User: The target is a pyridoxamine 5'-phosphate oxidase N-terminal domain-containing protein from Anaerolineaceae.

Target sequence: MEHTPVTLPPWAQKAQFINLTTFRRNGQAVPTPVWFVAHEGRLYVMTNIQSGKAKRIRATGKARVAPSDVHGNPLGEFVEVRARPVEDESLRRALDAAFDRKYGIQRKIISLVANLRARQTGAPMYFIELELLDTPR

Starting minibinder: DDDDEFFAELMRNFPKYLEMVKKERKKGPRKEVKKLLVGLFKDKPKEDRKNAKIFADLLLDYVEKEEN

Modelled complex:
């Protein structure tokens, strides 16, 4: 079946946080507020490869997202997404630049701390691609 | 699950931490400002407290560079 990407919601260009909701095996929803970037019609988030959200995404490939405030309170409708890790090196470099542009010094400082923690734990940071499955009509 | 809770707190509160460091560094020495910022994480797990010290140094380095 042909995969046709949907148009990103208008908030994708301006929101600072999304509520990224992932699911445990028993179906329990786990909402978290996260930074994100929009890139070439998809959304991307950054997380530790050993995080609970990363594990849940590897297990299910499913999530839902809404724009949110800093505490994760949804500010709009949820959209279902297919979530998968970013493996392509050139895409990772583009995403690093995109996060740097969007979040500036905040991203630079927090990424340095995250990289040091990744060395301590052996669990690197990586990007997750969020492909919107349906745009609300 | 406490996925990335430490980093979520850093992301959420970064403007507050930056403002606090700028204000307090004008009033007192780096060592006291670092102690104040790190103290906000006293109730966190040990690894998070270690990372808070690193964060504080990086944020102070940034603020001090801008002052010059």
């Amino acid at each position: 079946m042909e995969h046709t990407p949907v148009t990103l919601p208008p908030w994708a260009q301006k929101a600072q946080f999304i509520n990224l909701t992932t699911f445990r095996r028993n179906g329990q929803a786990v909402p978290t507020p996260v930074w994100f970037v929009a890139h070439e019609g998809r959304l991307y988030v950054m997380t530790n490869i050993q995080s609970g959200k990363a594990k849940r995404i590897r297990a299910t490939g499913k999530a839902r997202v809404a724009p949110s405030d800093v505490h994760g309170n949804p500010l709009g409708e949820f959209v279902e997404v297919r979530a998968r890790p970013v493996e392509d090196e050139s895409l990772r470099r583009a995403l690093d630049a995109a996060f740097d542009r969007k979040y500036g010094i905040q991203r630079k400082i927090i990424s340095l701390v995250a990289n040091l923690r990744a060395r301590q734990t052996g669990a690197p940071m990586y990007f997750i691609e969020l492909e919107l499955l349906d745009t609300p009509r | 699950d406490d996925d990335d809770e430490f980093f979520a707190e850093l992301m959420r509160n970064f403007p507050k931490y930056l403002e606090m460091v700028k204000k307090e560094r004008k009033k007192g020495p780096r060592k006291e400002v670092k102690k104040l910022l790190v103290g906000l994480f006293k109730d966190k797990p040990k690894e998070d407290r270690k990372n808070a010290k690193i964060f504080a140094d990086l944020l102070l380095d940034y603020v001090e560079k801008e002052e010059n």

Model: The structures and the effect of each mutation on binding are computed, not measured.

User: What happens on changing the binder's methionine 11 to glutamine and leucine 58 to valine? Met11, in helix 1, lies against target Trp35 and Ile110, and Leu58, in helix 3, against target Leu112.

Model: The pair is predicted to improve binding and becomes the parent sequence. Gln11 keeps only Trp35, while Val58 meets target Ile109, Leu112 and Val113. The shorter side chain may let helix 3 settle against this hydrophobic patch, though either mutation could be responsible.

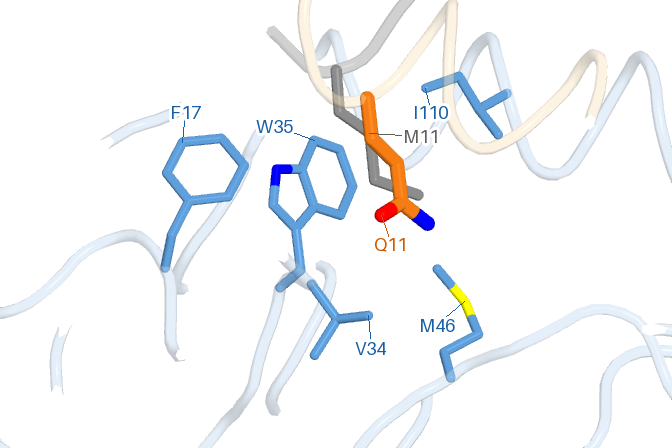
Methionine 11 to glutamine near target Trp35 and Ile110, with the old side chain gray, the new one orange and target residues blue. Here and below, any dashes link polar atoms that lie close in one sampled model; the text follows the consensus of the predictions, so the two can differ.

User: What about aspartate 1 to alanine with leucine 59 to glutamate? Asp1 forms a salt bridge with target Arg24, and Leu59 grazes target Ile109.

Model: Together they are predicted to impair binding greatly. Ala1 touches target Thr32, and Glu59 finds no lasting partner. The cost could lie in the lost salt bridge or in a charge beside a hydrophobic surface.

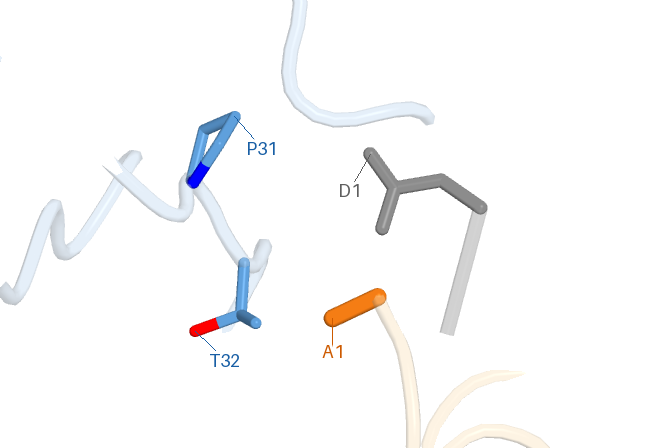
Aspartate 1 to alanine near target Pro31 and Thr32, with the old binder overlaid on the new pose.

User: And aspartate 3 to lysine, phenylalanine 6 to isoleucine, lysine 50 to tryptophan and isoleucine 54 to tryptophan? On the target, Asp3 hydrogen-bonds to the Gly52 backbone, Phe6 brushes Val113, Lys50 sits against like-charged Arg117, and Ile54 contacts Val113, Leu116 and Arg117.

Model: This variant is predicted to impair binding severely, and the binder cannot be placed reliably. The tryptophans may crowd the target helix, or the reversed charge may be unwelcome.

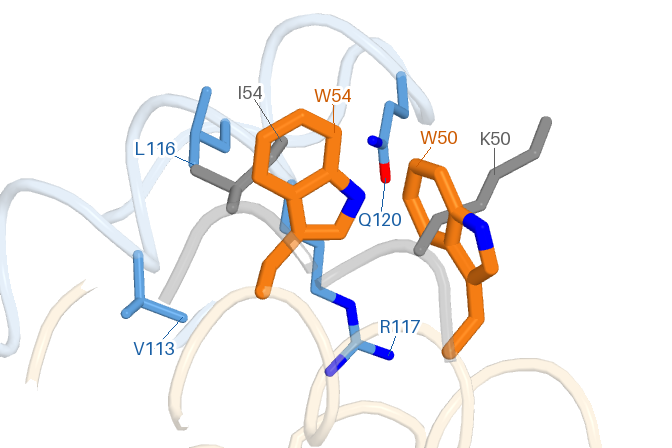
Isoleucine 54 to tryptophan and lysine 50 to tryptophan near target Val113, Leu116 and Arg117.

User: How about glutamate 5 to lysine with leucine 59 to phenylalanine? Glu5 has no steady partner, and Leu59 just reaches target Ile109.

Model: They are predicted to impair binding sharply, leaving the pose uncertain. Such sparse original contacts do not explain the loss.

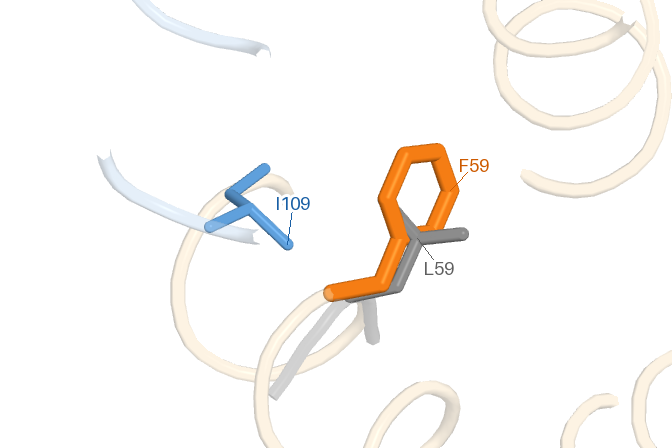
Leucine 59 to phenylalanine beside target Ile109.

User: What of leucine 10 to isoleucine, glutamine 11 to leucine and phenylalanine 14 to methionine? Leu10 rests on target Ile110, Gln11 on Trp35, and Phe14 on Gln106 and Ile109.

Model: The trio is predicted to impair binding heavily, with no dependable pose. All three replacements are hydrophobic, so this face of helix 1 may need particular shapes as well as nonpolar surface.

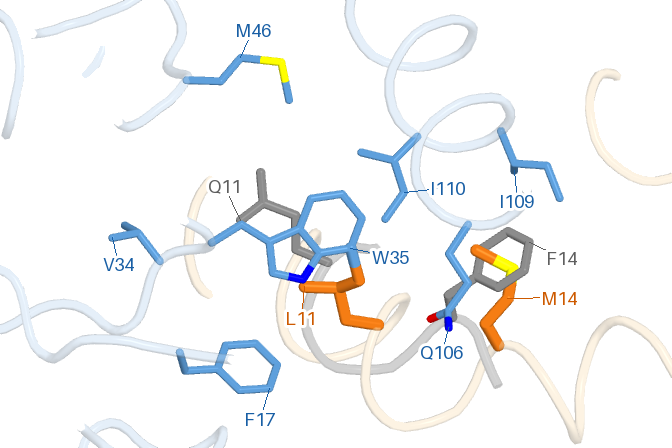
Glutamine 11 to leucine and phenylalanine 14 to methionine near target Trp35, Gln106, Ile109 and Ile110.

User: What does arginine 12 to phenylalanine do? Arg12 leans on target Val70.

Model: It is predicted to impair binding. Phe12 still touches Val70, and binder Asp4 gains contact with target Lys53, so the contacts offer no clear cause. A flexible, charged side chain may simply suit this loop better.

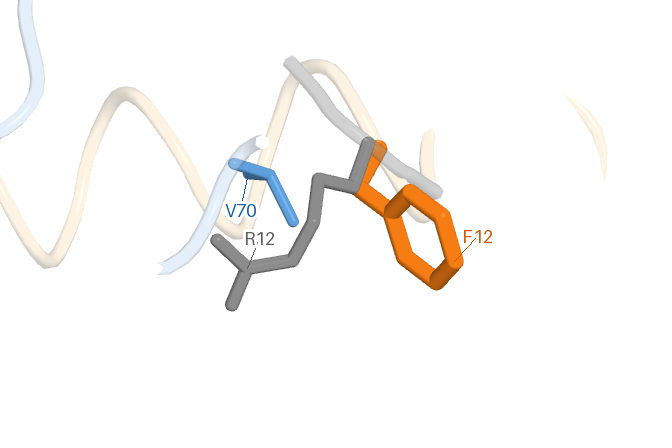
Arginine 12 to phenylalanine beside target Val70, with the old binder overlaid on the new pose.

User: And phenylalanine 55 to tyrosine? Phe55, in helix 3, sits on target Ile109 and Val113.

Model: That one hydroxyl is predicted to impair binding greatly. Tyr55 keeps both partners, but target Arg117 loses its hydrogen bond to binder Asn51 and its contact with Ile54, while gaining Phe7. The polar group probably fits poorly in these hydrophobic surroundings and disturbs its neighbors.

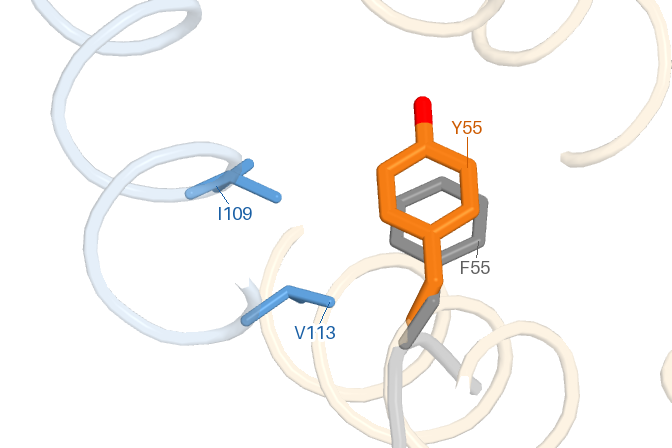
Phenylalanine 55 to tyrosine against target Ile109 and Val113.

User: What about asparagine 51 to leucine? Asn51 lies along target Arg117 and hydrogen-bonds to it.

Model: Leucine is predicted to improve binding, and it joins the parent sequence. Leu51 contacts both Val113 and Arg117 of the target. Covering the valine and the arginine's hydrocarbon stem plausibly outweighs the hydrogen bond. Elsewhere, binder Arg12 gains target His71, while Val58 loses Leu112 and Val113.

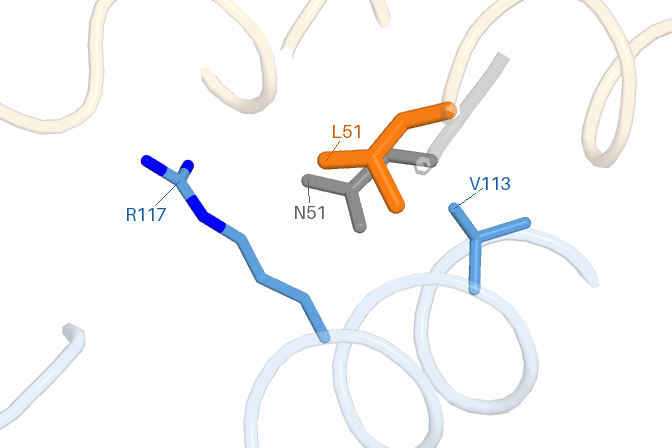
Asparagine 51 to leucine beside target Val113 and Arg117.

User: How do alanine 8 to arginine, leucine 10 to glutamine, aspartate 48 to valine and leucine 59 to valine fare? Ala8 has no steady contact, Leu10 meets target Ile110, and Asp48 and Leu59 skim target Arg117 and Ile109, respectively.

Model: The set is predicted to impair binding severely and gives no trustworthy pose. Making Leu10 polar is one suspect, since it has the firmest contact of the four.

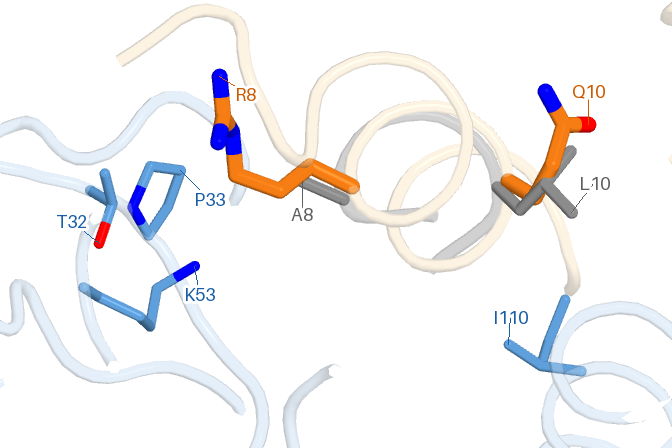
Alanine 8 to arginine and leucine 10 to glutamine near target Thr32, Pro33, Lys53 and Ile110.

User: And aspartate 3 to phenylalanine, leucine 10 to valine and phenylalanine 14 to glutamate? On the target, Asp3 now touches Thr32, hydrogen-bonds with Gly52 and Lys53, and pairs with Arg56. Leu10 contacts Ile110, and Phe14 covers Gln106, Ile109 and Ile110.

Model: These are predicted to impair binding by a wide margin, with the binder's position unresolved. A ring replaces an acid in a polar site, and an acid replaces a ring in a largely nonpolar one, so both look mismatched.

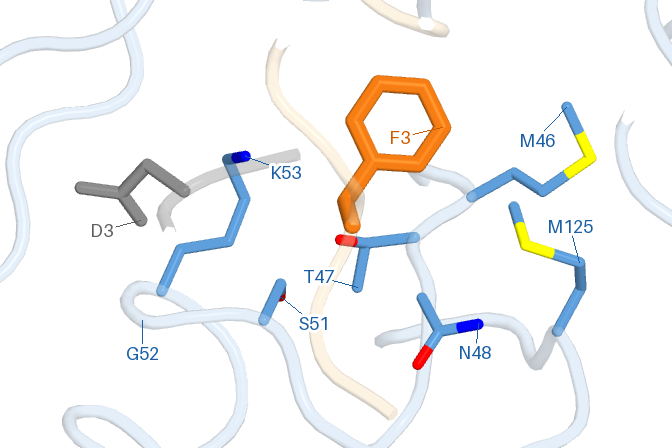
Aspartate 3 to phenylalanine near target Ser51, Gly52 and Lys53, with the variant overlaid on the earlier pose.

User: What about aspartate 4 to glutamate, lysine 22 to arginine and aspartate 48 to glutamine? Asp4 bonds to the backbone of target Asn48 and pairs with target Arg117, which Asp48 grazes. Lys22 has no regular partner.

Model: The combination is predicted to improve binding, so all three enter the parent sequence. Glu4 hydrogen-bonds to the target's Gly52 backbone and forms a salt bridge with its Lys53, while binder Asp3 takes over Arg117. Arg22 and Gln48 make no steady contacts. The longer acid may distribute the charge pairs better.

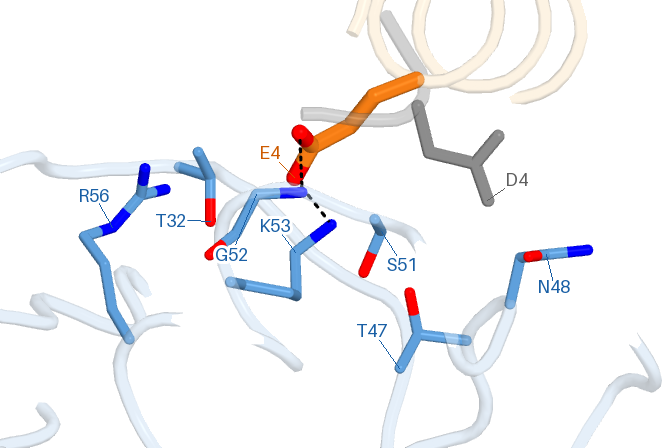
Aspartate 4 to glutamate near target Asn48, Gly52 and Lys53.

User: And glutamate 4 to isoleucine, phenylalanine 7 to leucine, leucine 10 to asparagine and arginine 12 to tyrosine? On the target, Glu4 holds Gly52 and Lys53, Phe7 spans Val113, Ala114 and Arg117, Leu10 meets Ile110, and Arg12 touches Val70 and His71.

Model: They are predicted to impair binding drastically, and no convincing pose emerges. Helix 1 gives up an acid and hydrophobic bulk at once, so the blame cannot be divided.

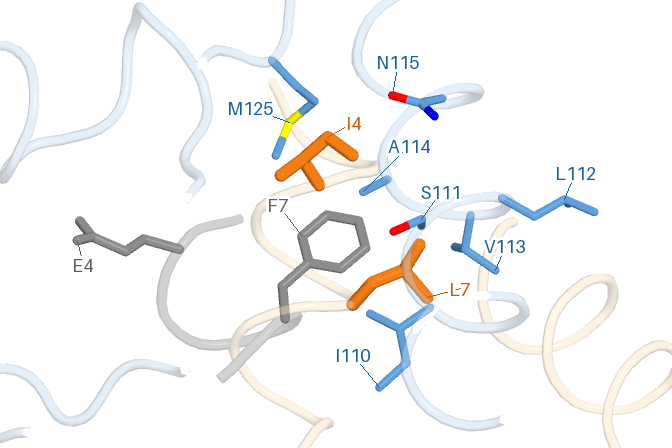
Glutamate 4 to isoleucine and phenylalanine 7 to leucine, with target Ile110, Val113 and Ala114 drawn and the variant overlaid on the earlier pose.

User: What about just glutamate 4 to aspartate? Glu4 reaches both the target's Gly52 backbone and its Lys53.

Model: Shortening it is predicted to impair binding. Asp4 retains the Lys53 salt bridge but misses the backbone hydrogen bond, and several neighboring contacts shift. This isolates position 4 and suggests that reach matters along with charge.

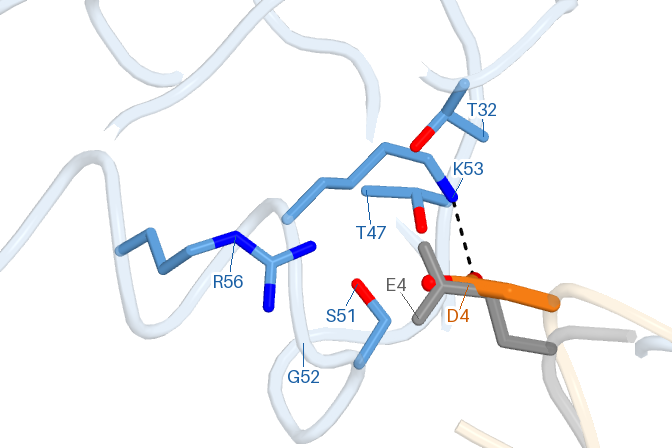
Glutamate 4 to aspartate near target Gly52 and Lys53.

User: How about glutamate 9 to glutamine, glutamate 32 to lysine, lysine 44 to tyrosine and isoleucine 54 to valine? Only Ile54 has a steady contact, with target Leu116.

Model: This variant is predicted to improve binding and becomes the parent sequence. Val54 keeps Leu116, and the other three remain without lasting partners. Binder Glu47 gains a salt bridge to target Arg117. That may help, but it also appears in the less favorable Asp4 variant, so the cause stays open.

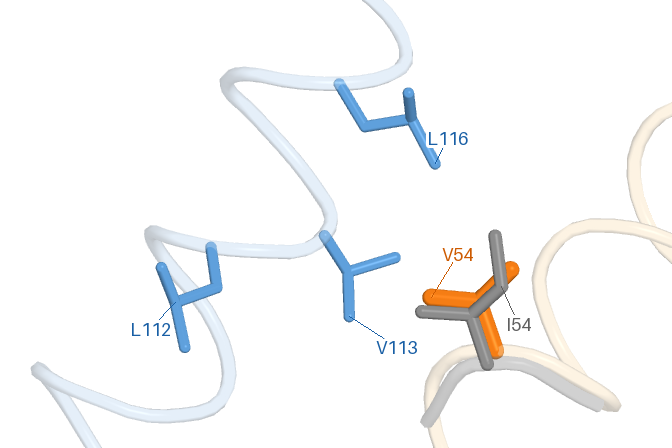
Isoleucine 54 to valine near target Leu112, Val113 and Leu116.

User: And phenylalanine 6 to proline? Phe6, in helix 1, only brushes target Val113.

Model: Proline is predicted to impair binding strongly. Pro6 has no steady contact and the pose shifts. Binder Asp3 trades target Arg117 for Arg56, and Glu4 loses its bond to target Gly52. Lacking a backbone amide hydrogen, proline probably distorts the helix that positions these acids.

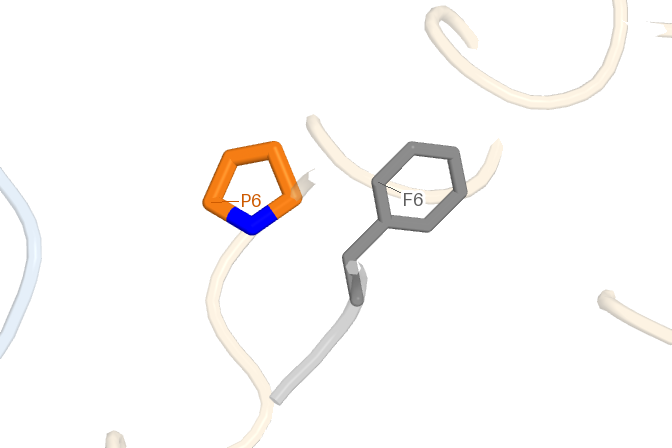
Phenylalanine 6 to proline, with the old binder overlaid on the new pose and no target residue close enough to draw.

User: What of phenylalanine 14 to tryptophan, leucine 51 to alanine, valine 54 to isoleucine and valine 58 to isoleucine? On the target, Phe14 contacts Gln106, Ile109 and Ile110, Leu51 meets Val113 and Arg117, Val54 meets Leu116, and Val58 meets Ile109.

Model: The four are predicted to impair binding severely, leaving no reliable placement. Enlarging three side chains while trimming Leu51 may spoil the fit along the target helix.

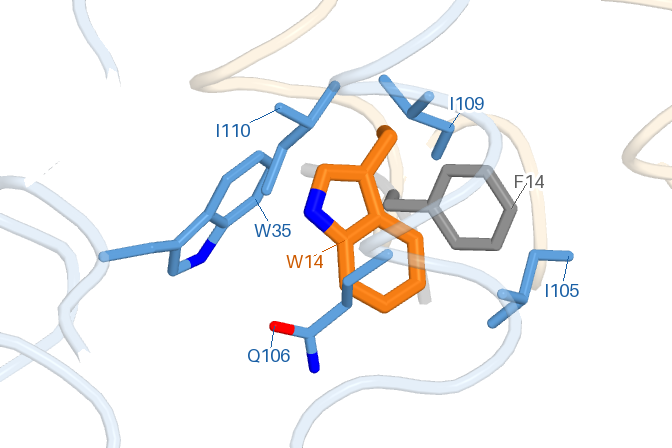
Phenylalanine 14 to tryptophan near target Trp35, Gln106, Ile109 and Ile110.

User: Which design comes out best, and what does this target want?

Model: The best is the parent sequence carrying Glu4, Gln9, Gln11, Arg22, Lys32, Tyr44, Gln48, Leu51, Val54 and Val58. Its modelled interface is confident, and it is predicted to bind far better than the starting design.

Its sequence: DDDEEFFAQLQRNFPKYLEMVRKERKKGPRKKVKKLLVGLFKDYPKEQRKLAKVFADVLLDYVEKEEN

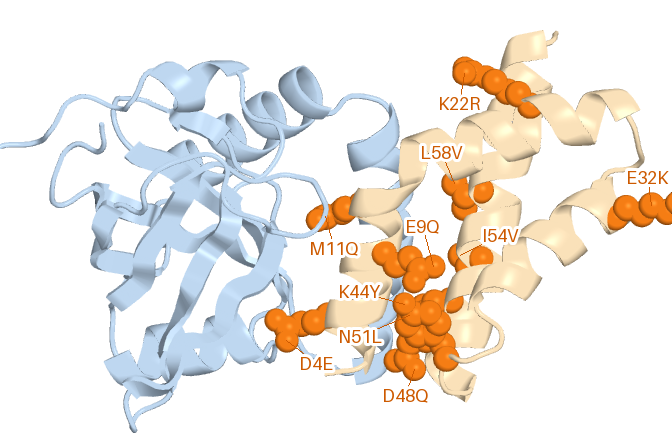
The final complex, with the target pale blue, the binder pale orange and side chains that differ from the start as orange spheres.

The predictions favor a closely fitted nonpolar face against the target helix from Ile105 to Arg117. Binder helix 1 supplies Phe7, Leu10 and Phe14, and helix 3 supplies Leu51, Phe55, Tyr62 and compact valines at 54 and 58. Single mutations support leucine at 51 and phenylalanine at 55, while the other choices rest on contacts or grouped mutations.

Around that face, they favor polar side chains: glutamate at 4, long enough to reach target Gly52 and Lys53, and arginine at 12 beside target Val70 and His71. Binder Asp3 and Glu47 pair with target Arg117, and Gln11 rests on target Trp35.

They disfavor a hydroxyl on the ring at 55, proline at 6, phenylalanine at 12 and a shorter acid at 4. Every variant altering Asp3, Leu10, Phe14 or Leu59 is also predicted to bind far worse, though always with other mutations present.